Researcher: The starting design is a nanobody against DNA polymerase subunit beta from Limnochorda pilosa.

Target: MSDVTMAEHPLSDAILDALERYFRDRPEVSLAFLFGSTARGQARAGSDLDFAILIERDAVDGFDRSQMVWDLMHLCKREDVDLVLLNRASPLMTHRVVRDGYVLFARNTRVLAEFTIRAVQSYVDTRPLRELKHRRLHQRLAAGLRAGRGHPSPTPRTTTASFGNT

Starting nanobody: EVQLQASGGGLVQAGGSLRLSCAASRSTFFSLVVGWYRQAPGKQRELVASISRLGSADYPDSVKGRFAISRDNAENTVYLQMNSLKPEDTAVYYCNTLRVRPNGFWGQGTQVTVSS

Here is the predicted structure of the unmutated complex.
Amino acid sequence: MSDVTMAEHPLSDAILDALERYFRDRPEVSLAFLFGSTARGQARAGSDLDFAILIERDAVDGFDRSQMVWDLMHLCKREDVDLVLLNRASPLMTHRVVRDGYVLFARNTRVLAEFTIRAVQSYVDTRPLRELKHRRLHQRLAAGLRAGRGHPSPTPRTTTASFGNT
Amino acid sequence: EVQLQASGGGLVQAGGSLRLSCAASRSTFFSLVVGWYRQAPGKQRELVASISRLGSADYPDSVKGRFAISRDNAENTVYLQMNSLKPEDTAVYYCNTLRVRPNGFWGQGTQVTVSS
């Protein structure tokens, strides 16, 4: 056995076995992940167990999220369970799951491969918009700080220096 | 991060067999889904087998029926039995946990070369 002291998965083997059986027994579930600080071995008191699932498209509208959360709480013997439905998650959230998550269950190799490709592509494709929105927020905050005098173009005697810009 | 090491490659004639091994440095290796991947020169790495904690295996159509993945929890090892090998199976083979990070650490692979 290696002497490596890396952080370990926080769930027992018995619980991990029960989770695989649970997801496999639900035909609508294609993928299941454990992610967040728990998956990285960095969980603290009060940290949630963060699960994410991908389900069949035709099951999305009828999916009972509260029932699955309840089931997971009982299987894991914990009340601090959160569940993300990847079918409706943002590209940012989906990328976090892909980046940080461990696969608890995959119905087949094709579903996992296709999901991974789509998740990475969607995140990359939307990055410019996220950066633009952030930049616009900073611009509005800076403009508000400069516009505190009631006129668009302030400064009494130094106006030549500062008000030639725009 | 779990370090997985692939071994057992070599040169074989078409129609032959090889058995690859994947060993982990940590006992927590068996709390995860494990995959075998391969990469031929100039091609992207592709998943060719996966095995769950409970031993459920899956394969893409290109190798189904010819490859068999198995795991031995007591030996902390996953195997890939490759039968009826074809020249197009020539590649470097890697094992890793089923994580989807394209830039994750892969370790060294093991070369499999299938000659006609």

How does it sit?

Modeller: Every structure and binding outcome here is computed, not measured, and numbering runs sequentially along each chain, without an antibody scheme. CDR2 lies along a charged target helix, where binder R53 forms salt bridges with D13 and D17. Binder D58 hydrogen-bonds to target T109. CDR1 and CDR3 meet the target strand carrying Y102 and V103, and CDR3 also reaches target V98, L112 and T116.

Researcher: What happens with R26I in CDR1 and R101A in CDR3 together?

Modeller: That candidate scores far below the start. Binder R26 only grazes target M1, while R101 rests against target R99 and hydrogen-bonds to its backbone. With both replaced, no reliable pose emerges. Losing R101's contacts may matter, but the substitutions cannot be judged separately.

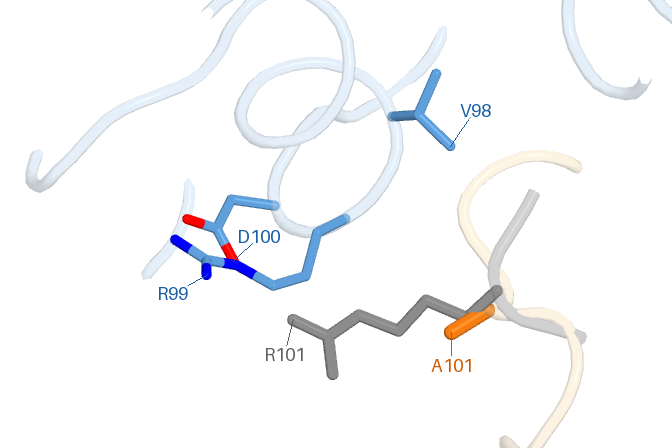
R101A near target V98, R99 and D100, overlaid on the earlier pose, with the old side chain gray, the new one orange and target residues blue. These views use one predicted model apiece and draw its polar contacts as dashes; a bond that most other predictions lack is treated as absent in the text.

Researcher: And L32F, in CDR1?

Modeller: It is predicted to bind far better and becomes the best design so far. Leucine lies against target Y102, whereas phenylalanine also reaches H9, L16, L34 and L104, probably filling a largely hydrophobic hollow. The pose shifts: binder S31 gains a hydrogen bond and packing with target H9, and binder V33 pairs backbones with target V103, though binder R101 stops packing against target R99.

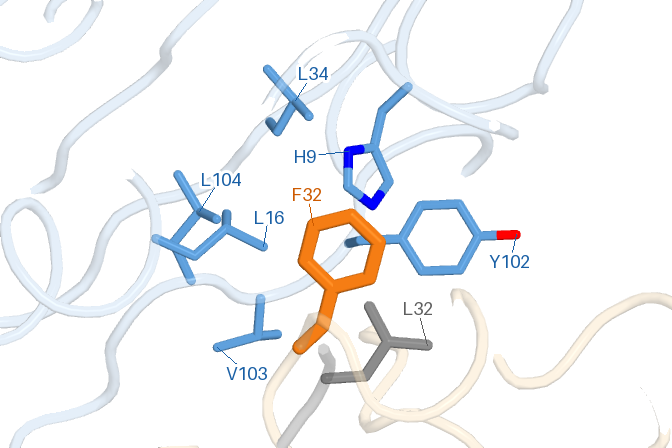
L32F among target H9, L16, L34, Y102, V103 and L104.

Researcher: What about S31R, next door?

Modeller: By the model, it is far less likely to bind. Serine sits against target H9 and hydrogen-bonds to it; with arginine, the complex has no dependable placement. A long, charged side chain may not fit so close to the target.

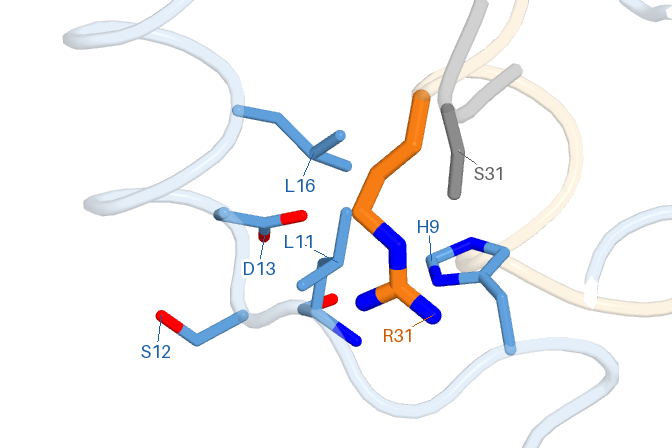
S31R overlaid on the earlier pose, near target H9, D13 and L16.

Researcher: How does T97S in CDR3 fare?

Modeller: It scores level with the best design so far, so threonine stays. Both residues lie against target Y102, suggesting that threonine's extra methyl group adds little.

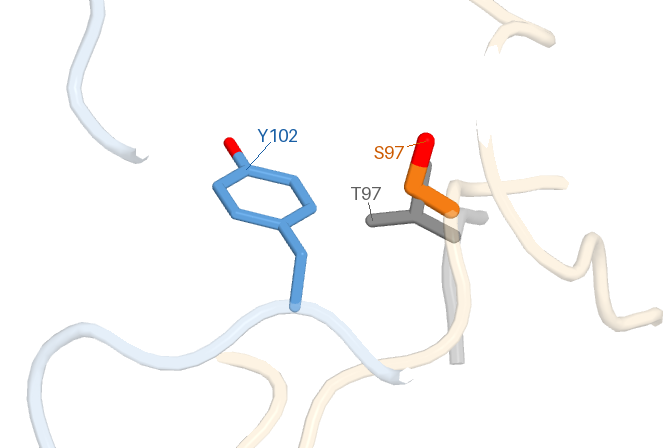
T97S beside target Y102.

Researcher: What does R26Y do in CDR1?

Modeller: It makes a poorer predicted binder. In the L32F design, binder R26 forms a salt bridge with target E8. Tyrosine instead rests against target D3, and the pose moves. A neutral ring presumably cannot make up for the charge pair in this arrangement.

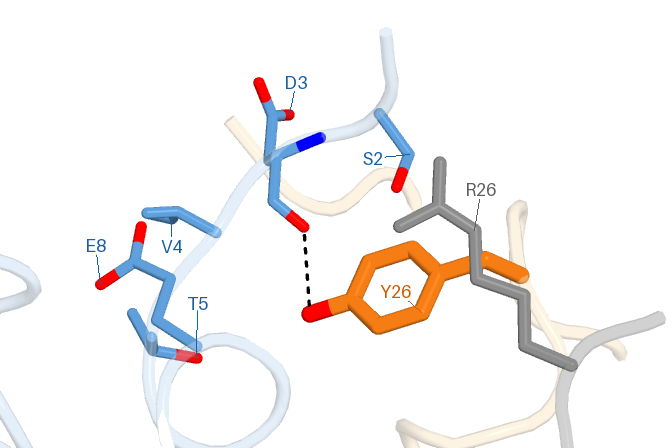
R26Y near target D3, T5 and E8.

Researcher: And S56Y, in CDR2?

Modeller: This candidate scores above the best design so far and takes its place. Serine hydrogen-bonds to target R24, while tyrosine packs against it. An aromatic face suits arginine's flat, charged end, so the broader contact may outweigh the lost bond.

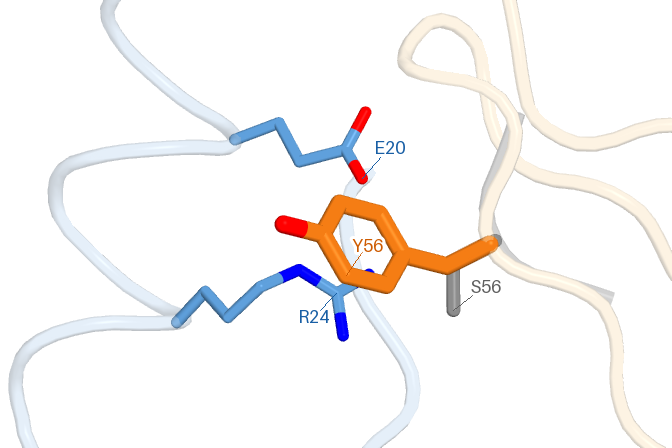
S56Y with target E20 and R24.

Researcher: What about S52Y in the same loop?

Modeller: It is predicted to bind worse. Serine hydrogen-bonds to target E20. Tyrosine gives up that bond, lying against target E20 and F105 and bonding to the backbone of A106. I infer that a small hydroxyl placed at the glutamate is worth more than the added bulk.

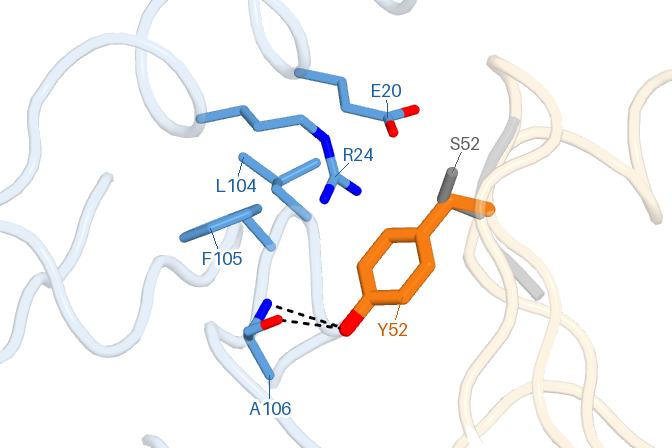
S52Y near target E20, F105 and A106.

Researcher: How does F29V in CDR1 compare?

Modeller: It scores below the best design so far. Phenylalanine rests on target M6, but valine keeps no lasting contact. It is probably too short to reach this loop near the target's N-terminus.

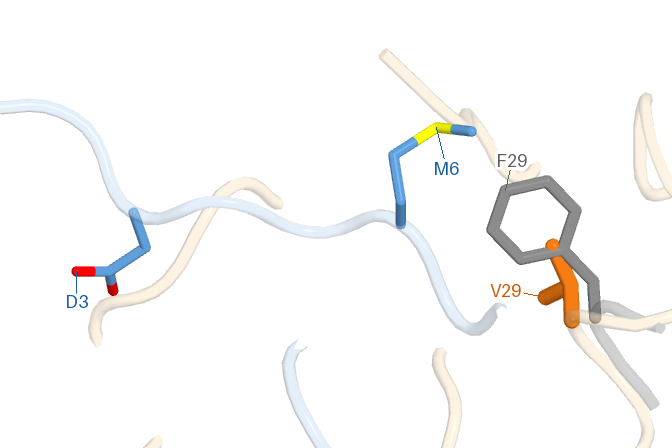
F29V with target D3 and M6.

Researcher: And T97I, in CDR3?

Modeller: Predicted binding is about the same, and it is not kept. Isoleucine meets target Y102 as threonine does, and binder F105 picks up a contact with target D3. Since serine also serves here, neither the hydroxyl nor extra hydrophobic bulk seems decisive.

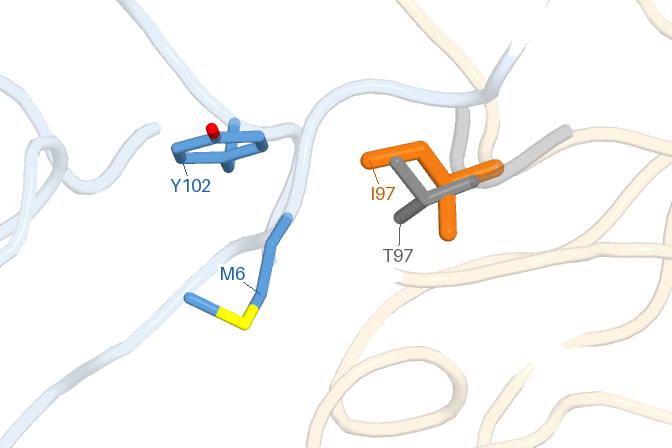
T97I near target M6 and Y102.

Researcher: What comes of L54Q in CDR2?

Modeller: The candidate is a far poorer predicted binder. Leucine lies across target D17, E20 and R21. Glutamine keeps the packing and backbone bond with E20, and hydrogen-bonds to R24 and the D17 backbone, but loses the packing on D17 and R21. The pose shifts, adding CDR3 contacts with target V98, G101 and V120. Despite those gains, this charged helix seems to favor a nonpolar cover over the carbon portions of its side chains.

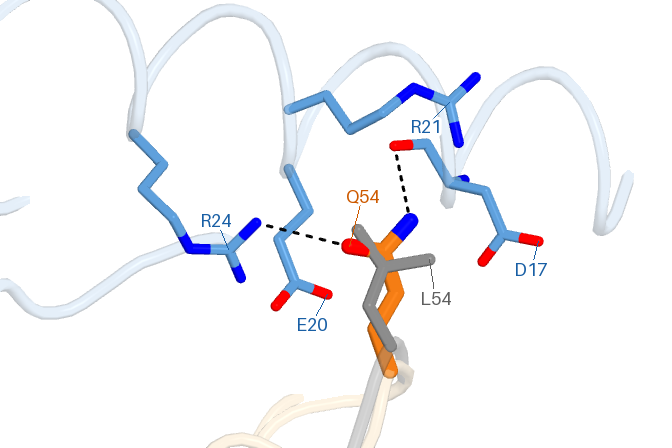
L54Q against target D17, E20, R21 and R24.

Researcher: What about Y56R in CDR2 with V100L in CDR3?

Modeller: Together they score far below the best design so far. Arginine abandons tyrosine's packing on target R24 and bonds to the backbone of A106 and R107. Leucine keeps valine's contact with target T116 but loses V98. In the shifted pose, binder P102 meets target R99, and binder R53 loses its bond to the target D13 backbone. Repulsion from R24 or a poor leucine fit could each contribute.

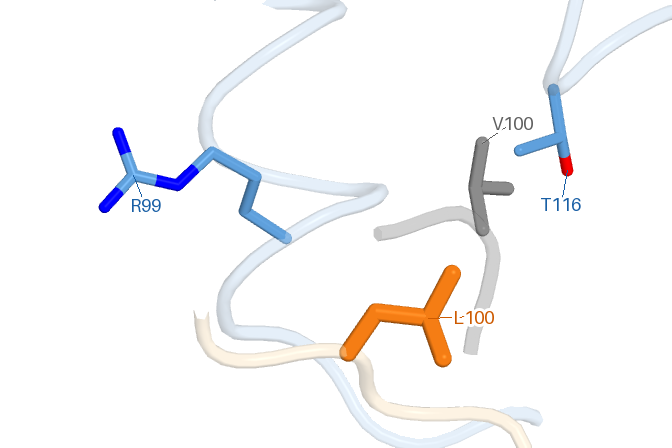
V100L near target R99 and T116, with the old binder overlaid on the new pose.

Researcher: And S52F with L54N, both in CDR2?

Modeller: The model makes this pair far less likely to bind, and finds no convincing pose. Phenylalanine cannot supply serine's hydrogen bond to target E20, and asparagine replaces the leucine covering D17, E20 and R21. That echoes S52Y and L54Q, though each substitution's share is unknown.

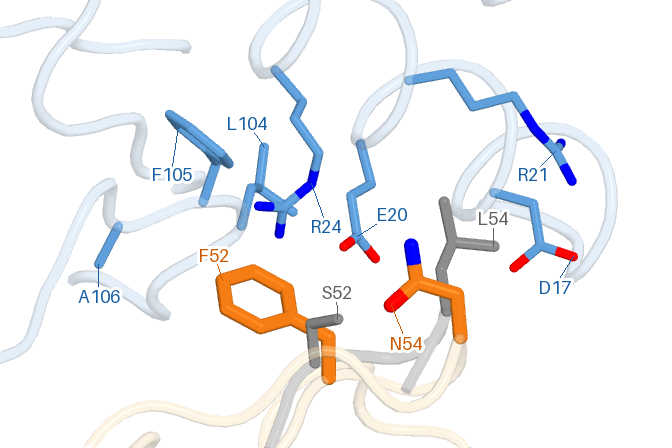
S52F and L54N overlaid on the earlier pose, near target D17, E20, R21 and F105.

Researcher: How do Y56T in CDR2 and R101L in CDR3 fare together?

Modeller: They score about even with the best design so far, so neither is adopted here. Threonine still packs against target R24. Binder R101, by now bonding to target H95 and resting on V98, gives way to a leucine that touches target V98 and R99 without that bond. Both substitutions may be harmless, or their effects may cancel.

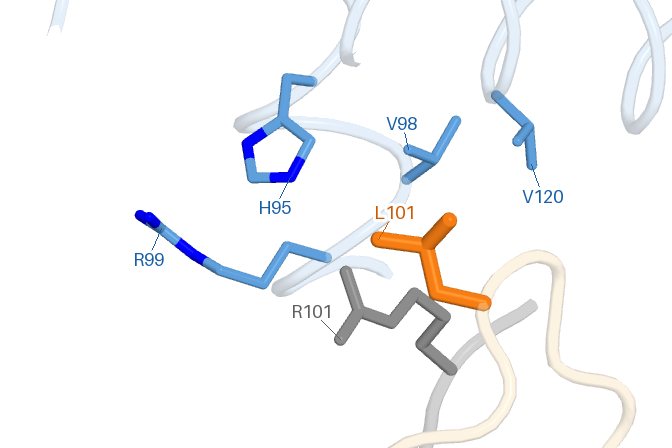
R101L near target H95, V98, R99 and V120.

Researcher: What does N103Q do in CDR3?

Modeller: It leaves predicted binding essentially unchanged and is set aside. Either amide only brushes target R99, which suggests a peripheral position. Binder F32 gains a contact with target M6, without evident benefit.

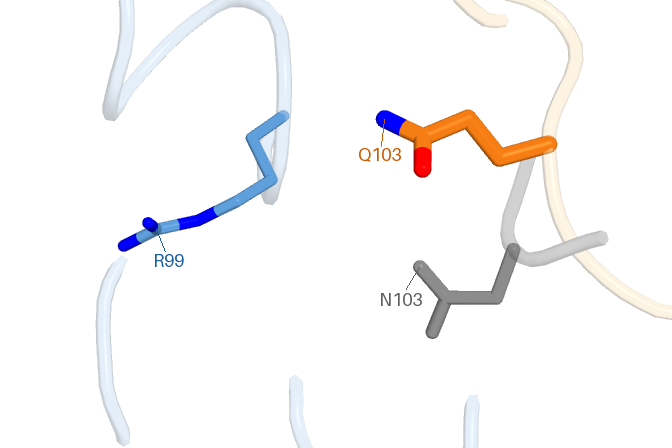
N103Q beside target R99.

Researcher: And V100P with R101L, both in CDR3?

Modeller: This candidate is predicted to bind better and becomes the best design so far. Proline keeps valine's contacts with target V98 and T116 and adds F33 and L112. Leucine trades arginine's bond to target H95 for packing on T116, while staying against V98. Both suit this mostly nonpolar patch, and proline may also stiffen the loop. Neither appears alone, so the credit belongs to the pair.

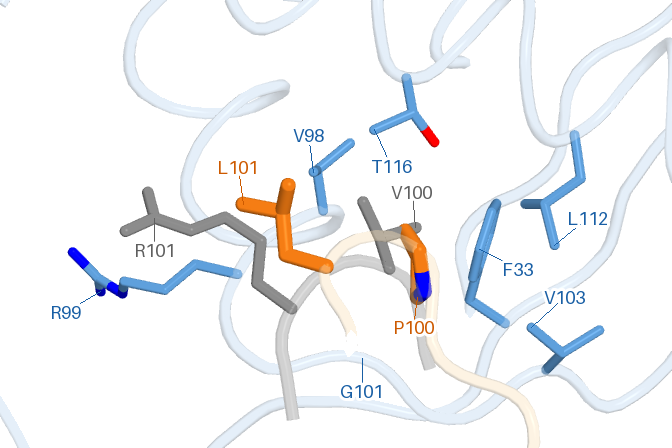
V100P and R101L near target F33, V98, L112 and T116.

Researcher: What about R26K in CDR1?

Modeller: It scores much the same, so arginine stays. In this design, neither residue holds a steady target contact, which may explain the indifference. The pose shifts and binder F32 loses touch with target L16, at no apparent cost.

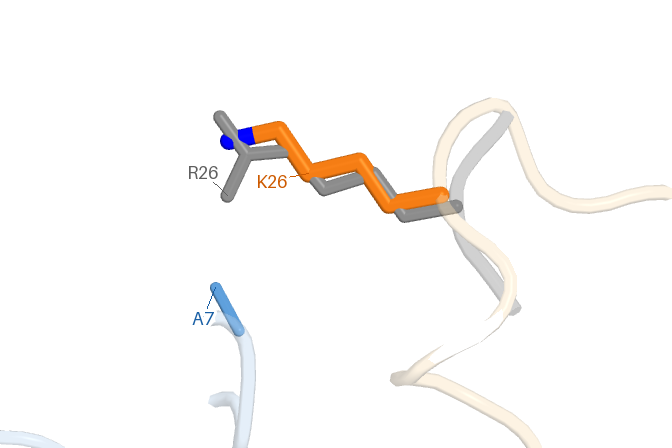
R26K near target A7.

Researcher: Which design comes out best overall?

Modeller: The one carrying L32F, S56Y, V100P and R101L. It is predicted to bind far better than the start, with a confidently modelled interface.

Final nanobody: EVQLQASGGGLVQAGGSLRLSCAASRSTFFSFVVGWYRQAPGKQRELVASISRLGYADYPDSVKGRFAISRDNAENTVYLQMNSLKPEDTAVYYCNTLRPLPNGFWGQGTQVTVSS

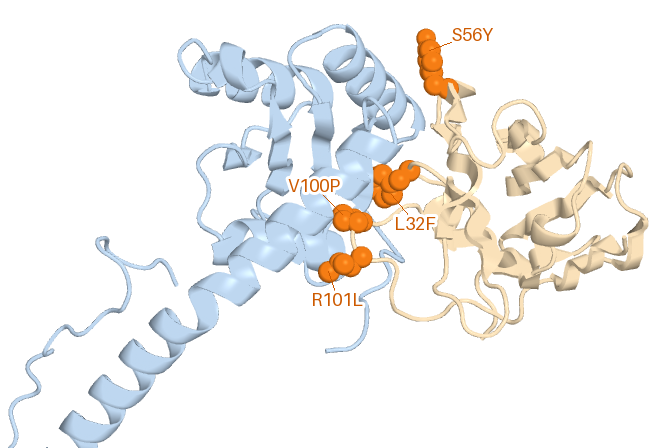
The final complex, with the target pale blue, the binder pale orange and side chains that differ from the start as orange spheres.

Researcher: So what does this target want from a binder?

Modeller: The predictions favor well-fitted nonpolar packing alongside specific polar contacts. In CDR1, that means phenylalanine at 32 against target L16, L34, Y102 and L104, a small serine at 31 bonding to H9, and a large side chain at 29 reaching the N-terminal loop.

In CDR2, they favor serine at 52 for target E20, leucine at 54 across the helix, and packing against R24 from position 56, with tyrosine the best supported. Binder R53, paired with target D13 and D17, and binder D58, bonded to target T109, remain in the interface, though no candidate tests them.

In CDR3, proline at 100 with leucine at 101 suits the patch around target V98, L112 and T116, while binder positions 97 and 103 tolerate modest changes. The predictions argue against arginine at 31, aromatic bulk at 52, a polar amide at 54, valine at 29 and tyrosine at 26, and against combining Y56R with V100L or R26I with R101A.